Substitutions in a nanobody against a FeoA-like domain

The target is the ferrous iron transporter FeoA-like domain-containing protein from unclassified Luteitalea.

Target sequence: MAKHAVSPAPSGVAQPAGSPIPLSSLRDGAIARFKATAELDPASCDLLRALGLTRECQLTLCKAGEPCIVQVRSTRIGLSQAVANGIMVVPESHEG

Starting nanobody, numbered sequentially along the chain: QVQLVESGGGLVQPGGSLRLSCAASGFTLGNYHMGWFRQDPGKEREFVAALSRGGGLTAYADSVKGRFTISRDNAKNTLYLQMNNPKPEDTAVYYCARFGLNIGSYGLRQYGYWGQGTQVTVSS

This is the structural model for those sequences.
Amino acid sequence: MAKHAVSPAPSGVAQPAGSPIPLSSLRDGAIARFKATAELDPASCDLLRALGLTRECQLTLCKAGEPCIVQVRSTRIGLSQAVANGIMVVPESHEG
Amino acid sequence: QVQLVESGGGLVQPGGSLRLSCAASGFTLGNYHMGWFRQDPGKEREFVAALSRGGGLTAYADSVKGRFTISRDNAKNTLYLQMNNPKPEDTAVYYCARFGLNIGSYGLRQYGYWGQGTQVTVSS
């Protein structure tokens, strides 16, 4: 008598819109929206805001690594991994 | 009090190089985010480059990427802009700026202290 195992809960592997991840986990060419900063010093947060990284701002990861290179509008920003780990983003969908 | 004095501007040939300096007094430059901006007459100031106090963030406008480098010398309390391979469109008054008081604002209003500027002219 074969007994069907209860299916595991649906995997949450899909990252629906609104599930933030660190900027440092994006790969080259990824497009995302800025969501928040986490455990980043206030002065760095203010500088990022002044450079145009504001709520829901679109960004493109140009080059992953050290430094991590991102594009925000007409500004190219080089970030250490420590800073990039503290920037939370939501990847853009494919319909883009 | 807080002062920023730019120097090093002048006439430069296309393809040459020029190094701008910004001497800071009244504060320790390394404790603040700093930037360079430029302006043609009758236009708004344009962002050129920025450097975070901690060094973990640098930023450049697309128009100068790969040609200009921002740096500082904390011992001399001086900010620099190394301008390599300048082009006629880089002709402008260049301003040094300290990230300033209006924390809740964005753009130019977040830079509370500015120098008087130094003219750079790139001849043809």

Every structure described here, and every gain, loss or tie in binding, is a computational estimate rather than a measurement.

The first variant combines R53G and A59I in CDR2. Binder R53 forms a salt bridge with target D41 and touches A43, while binder A59 rests against target L51 and I77. The variant is predicted to bind much less strongly than the starting design, which remains the current lead. No reliable binding geometry emerges. Glycine removes the charge pair and isoleucine may crowd the space around alanine, so either could be responsible.

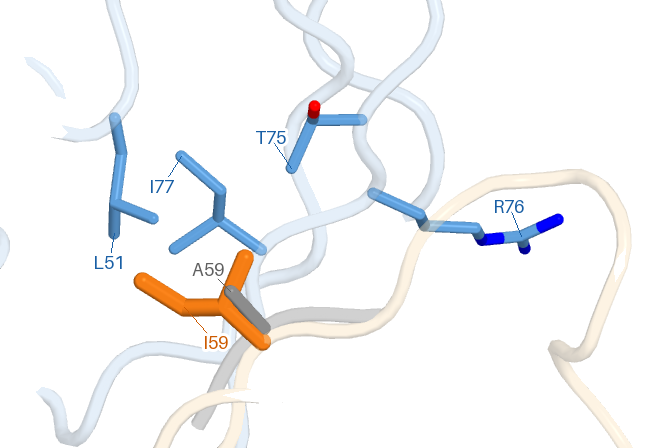
A59I laid onto the earlier design's pose near target L51, T75, R76 and I77, with the old side chain gray, the new one orange and target residues blue. Only one of the repeated predictions is pictured each time, with dashes for its possible hydrogen bonds; the discussion ignores those that don't recur across predictions.

S105T and G107S alter CDR3, where S105 has no steady target contact and G107 only grazes target A50. This variant shows better predicted binding and becomes the current lead. Neither new residue contacts the target consistently, so contacts do not explain the gain. Replacing a flexible glycine may help steady the loop.

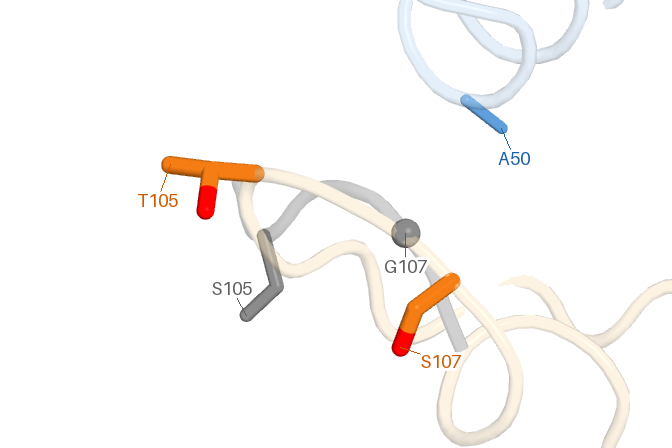
G107S and S105T, with target A50.

Next, R53G is paired with F99V. Binder R53 holds its salt bridge to target D41, and F99, in CDR3, lies against the target helix at D46, L47 and A50. With these substitutions, affinity will probably fall sharply, and they are dropped. The model cannot place the binder with confidence. Valine has far less reach than phenylalanine, but the missing salt bridge, shared with the first variant, is an equally plausible cause.

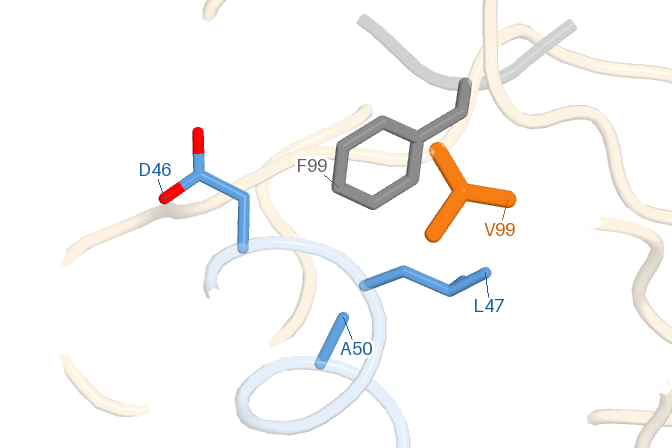
F99V, with target D46, L47 and A50.

L29F changes a CDR1 residue with no steady target contact, and I103P a CDR3 residue that brushes target D46. The pair is predicted to enhance affinity and is carried forward. Neither F29 nor P103 makes a lasting target contact. The benefit may be indirect, since proline restricts a loop's backbone and phenylalanine can fill space within the binder.

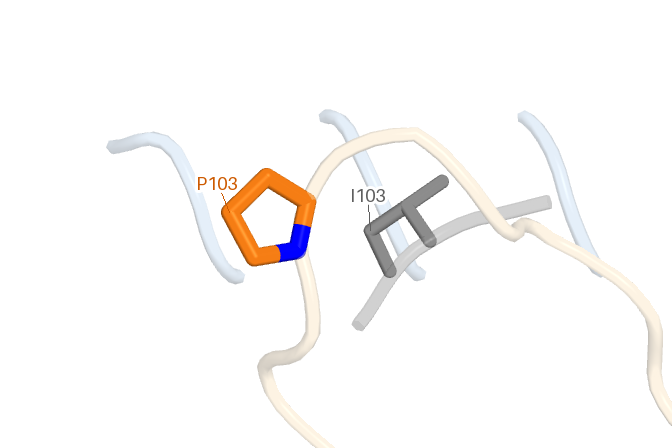
I103P, with the old binder laid onto the new pose and no target residue close enough to draw.

L57V and A59V both fall in CDR2. Binder L57 sits among target L47, L48, I77 and L79, a hydrophobic patch spanning helix and strand, with A59 alongside on target L51 and I77. In the model, these substitutions greatly weaken binding, and the lead stands. The pose becomes uncertain. Valine may be too short to fill the patch at 57, too bulky at 59, or both.

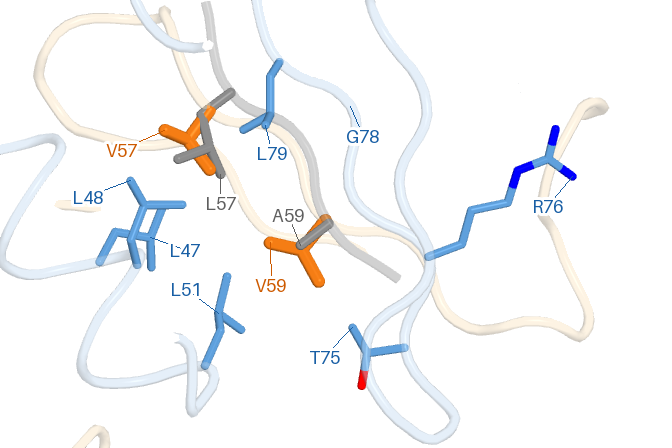
L57V and A59V, with target L47, L48, L51, T75, R76, G78 and L79.

H33K comes with Y106L. Binder H33, in CDR1, hydrogen-bonds to the backbone of target A43 and touches A43 and L47. In the current lead, Y106 of CDR3 hydrogen-bonds to target D46 and leans on D46 and R49. Against that lead, the variant likely loses on binding by a wide margin. It has no dependable pose. A flexible, charged lysine may substitute poorly for a compact ring beside nonpolar residues, and leucine cannot make tyrosine's hydrogen bond.

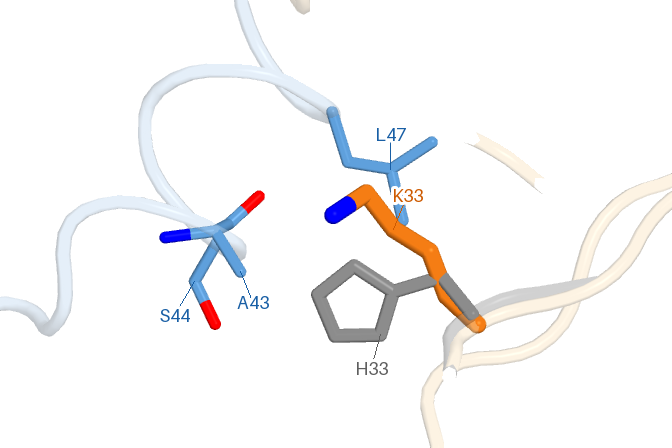
H33K laid onto the earlier design's pose, with target A43, S44 and L47.

A59V returns with L108Y. Binder A59 touches target L51 and I77, while L108, in CDR3, skims target A50. This variant is predicted to bind far less strongly than the current lead. V59 adds a contact with target L79 and Y108 meets target L51, but the whole binder shifts. Binder H33 and F47 gain contacts, whereas G56 loses its backbone hydrogen bond to target S80, and L57 leaves target I77 and L79. The added bulk seems to displace CDR2, and all three variants enlarging A59 are consistent with limited room there.

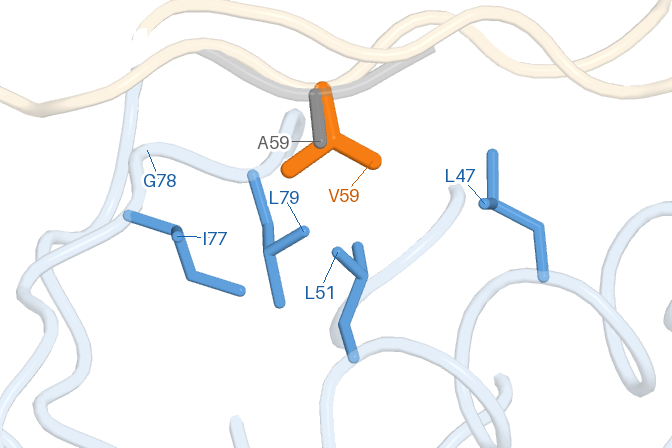
A59V, with the old binder laid onto the new pose, and target L47, L51, I77, G78 and L79.

H33F and F99I replace two binder rings facing the target helix: H33 at A43 and L47, and F99 at D46, L47 and A50. The variant shows much poorer predicted binding and is set aside. No trustworthy complex is obtained. Phenylalanine cannot reproduce histidine's hydrogen bond to the A43 backbone, and isoleucine lacks a flat aromatic face. The two effects cannot be separated.

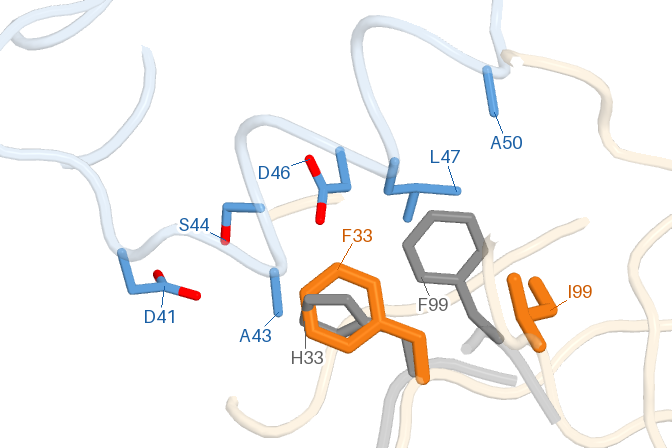
H33F and F99I, with target D41, A43, S44, D46, L47 and A50.

Y106N and Y111D remove two CDR3 tyrosines. Y106 hydrogen-bonds to target D46 and touches R49, while Y111 lightly contacts target L47. Affinity will probably drop steeply with this pair, so the lead is unchanged. N106 only grazes target R49, D111 has no steady contact, and binder F99 loses touch with target D46. The loop may be less well supported, or the new negative charge may be unwelcome near a helix that carries D46.

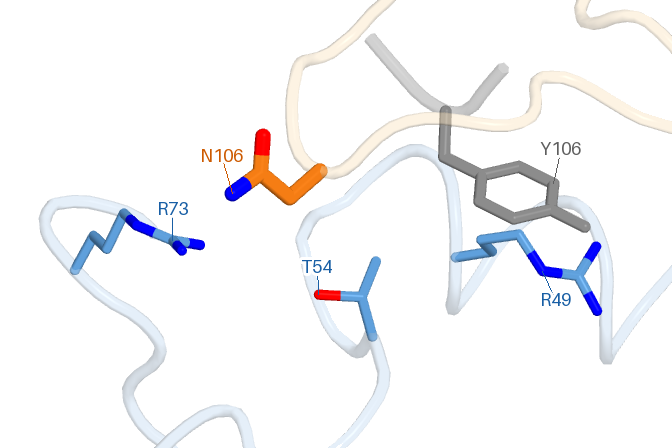
Y106N, with the old binder laid onto the new pose, and target R49, T54 and R73.

H33V is combined with T58D. Binder H33 bonds to the backbone of target A43, and T58, in CDR2, makes a backbone-to-backbone hydrogen bond with target G78. The prediction is a large reduction in affinity, and neither substitution is kept. The binder's placement is unresolved. Valine forfeits histidine's hydrogen bond. Aspartate could keep the backbone bond, but it favors strand geometry less than threonine does.

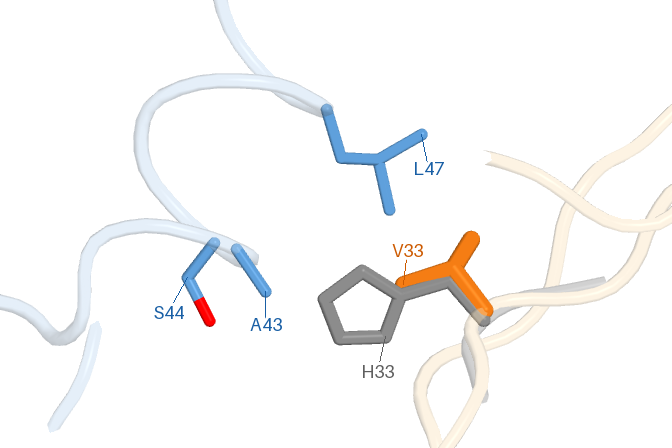
H33V laid onto the earlier design's pose, with target A43, S44 and L47.

L57I is tried with Y106S. Binder L57 contacts target L47, L48, I77 and L79, and Y106 contacts target D46 and R49. Together the substitutions greatly strengthen modelled binding, and this variant becomes the current lead. I57 keeps L47, L48 and L79, gives up I77, and gains target S44 and V83. S106 loses the hydrogen bond to D46 and merely brushes target A50, so that bond is evidently dispensable here. Isoleucine may fit the hydrophobic patch better, and its branching suits an extended backbone, although neither substitution is tested alone.

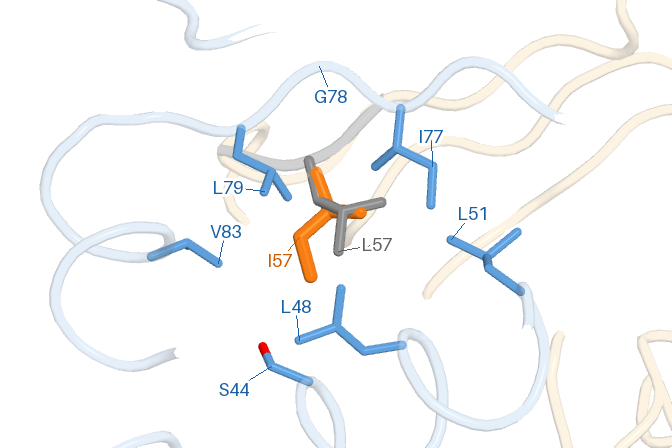
L57I, with target S44, L48, L51, I77, G78, L79 and V83.

G56A and T58V change binder residues whose backbones hydrogen-bond to those of target S80 and G78, respectively. Against the current lead, the variant likely ties on binding and is not adopted. Both bonds survive, and V58 adds some packing against G78. Backbone bonds can tolerate new side chains provided the chain keeps its shape, and valine closely resembles threonine in outline.

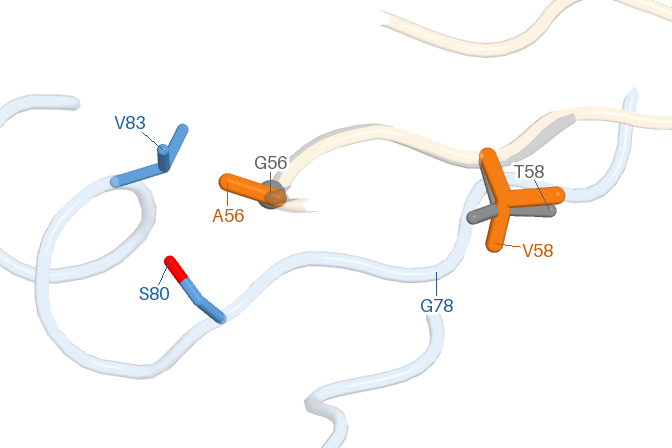
G56A and T58V, with target G78, S80 and V83.

G56A next accompanies S106W. Binder G56 bonds to target S80, and S106 has only a glancing contact with target A50. The variant is predicted to bind about as strongly as the current lead, which is retained. A56 preserves the backbone bond, and W106, despite its size, still only skims A50. Position 106 apparently contributes little in this lead.

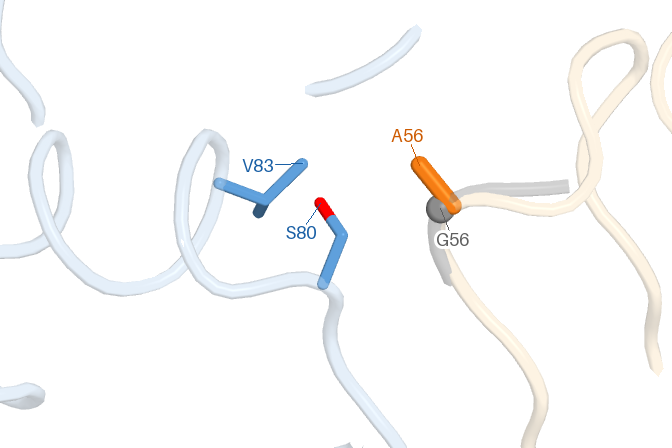
G56A, with target S80 and V83.

G56I is paired with L108A. Binder G56 supplies the bond to target S80, and L108 now rests on target A50. The variant shows far poorer predicted binding and is discarded. I56 keeps the backbone bond and adds contacts with target S80 and V83, while A108 loses steady contact. A branched side chain may strain a position suited to glycine or alanine, though the lost leucine contact could also contribute.

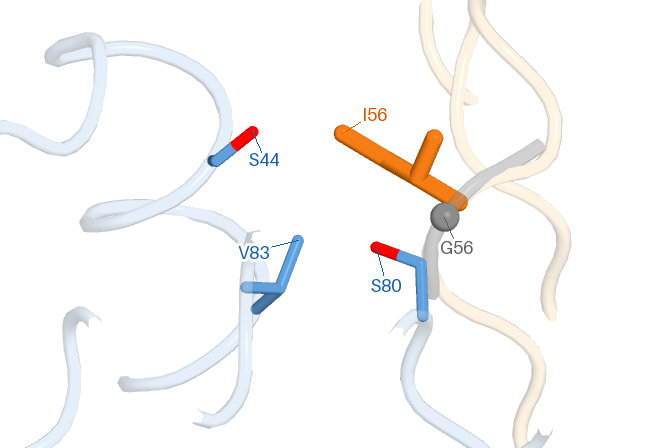
G56I, with target S44, S80 and V83.

H33Y and F99L act on the side of the binder facing the helix. H33 hydrogen-bonds to target A43, and both H33 and F99 touch target L47. With this pair, affinity will probably decrease greatly, and the lead stays. Y33 still touches A43 and L47 but lacks the hydrogen bond, and L99 scarcely reaches L47. Binder L101 gains a contact with target D46, apparently without compensating. Every replacement at 33 or 99 has accompanied a predicted loss, which suggests that both rings matter, though none is changed alone.

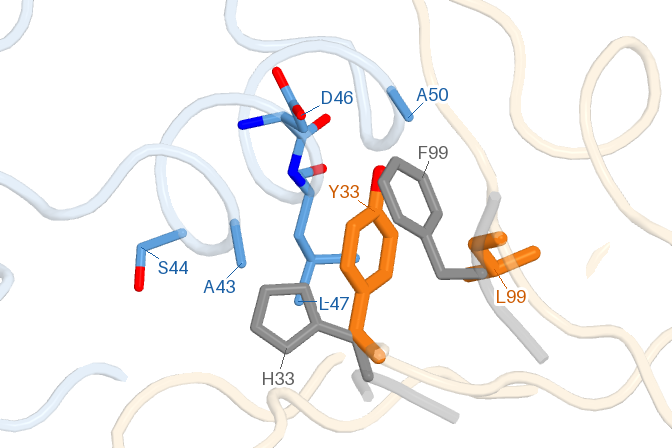
H33Y and F99L, with target A43, S44, D46, L47 and A50.

G56A is now combined with L108S, at the binder positions that meet target S80 and A50, respectively. The pair is predicted to be roughly neutral for affinity and is not carried forward. A56 keeps its bond, while S108 has no steady target contact. Since the leucine contact can be lost at little cost, G56I becomes the likelier cause of the earlier decline with L108A.

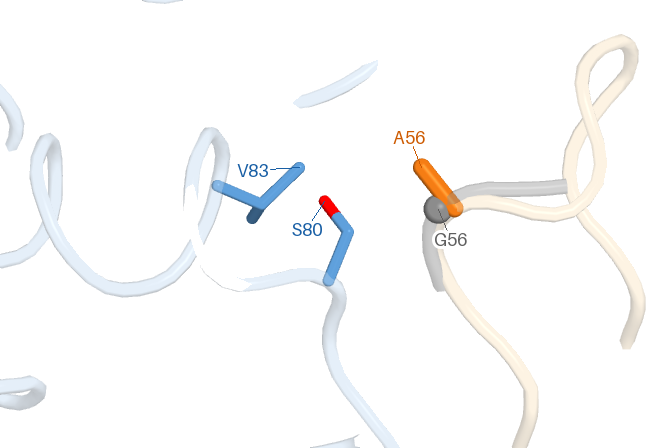
G56A, with target S80 and V83.

A50P and G56V both alter CDR2. Binder A50 lightly touches target L51, and G56 bonds to target S80. The substitutions severely weaken modelled binding and are left behind. The model finds no convincing pose. Proline lacks a backbone NH and may disrupt the binder's strand, while valine brings to position 56 the same branching as isoleucine.

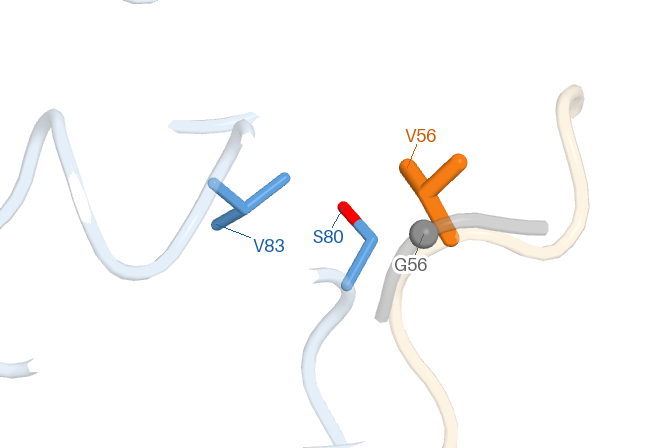
G56V, with target S80 and V83.

S52D and I57F also lie in CDR2. Binder S52 grazes target L47, and I57 contacts target S44, L47, L48, L79 and V83. Against the current lead, the variant likely loses heavily on binding. Yet D52 hydrogen-bonds to target S44, F57 keeps all of isoleucine's partners and adds I77, and binder G56 gains a further bond to target S80. The contacts do not explain the loss. Possible costs are burying a charge near L47 and forcing a large ring into the patch.

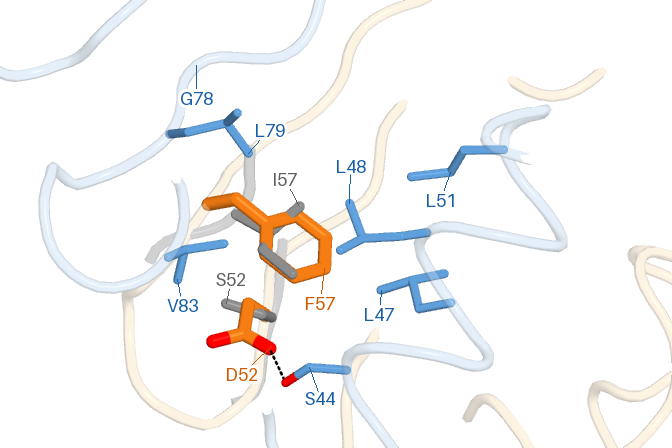
I57F and S52D, with target S44, L47, L48, L51, G78, L79 and V83.

The best design overall is the lead reached with L57I and Y106S, which also carries L29F, I103P, S105T and G107S. It is predicted to bind far better than the starting nanobody, with a confidently modelled interface.

Final sequence: QVQLVESGGGLVQPGGSLRLSCAASGFTFGNYHMGWFRQDPGKEREFVAALSRGGGITAYADSVKGRFTISRDNAKNTLYLQMNNPKPEDTAVYYCARFGLNPGTSSLRQYGYWGQGTQVTVSS

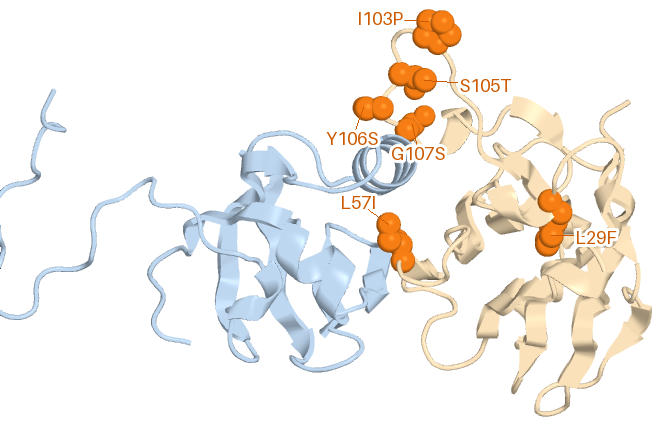
The whole final complex, with the target pale blue, the binder pale orange and side chains that differ from the start as orange spheres.

The predictions favor a binder that pairs its backbone with the target's exposed strand and flanking loops. Binder positions 56, 58, 60 and 62 bond to target S80, G78, R76 and S74, respectively, and D62 also bonds to target Q71. Beside this row, the hydrophobic surface appears to want a medium-sized aliphatic residue at binder 57, preferably isoleucine, and a small alanine at 59. Binder F47 covers target L51. Along the helix, the favored designs retain H33 for its bond to target A43, F99 against target L47, and R53 for its salt bridge to target D41.

The predictions favor glycine or alanine at binder 56 and tolerate threonine or valine at 58. Position 106 accepts serine or tryptophan in the final background, and 108 accepts leucine or serine. With the caution that all substitutions came in pairs, the things to avoid are branching at 56, bulk at 59, valine or phenylalanine at 57, proline at 50, and aspartate at 52, 58 or 111. Extra contacts alone do not reliably improve predicted binding to this target.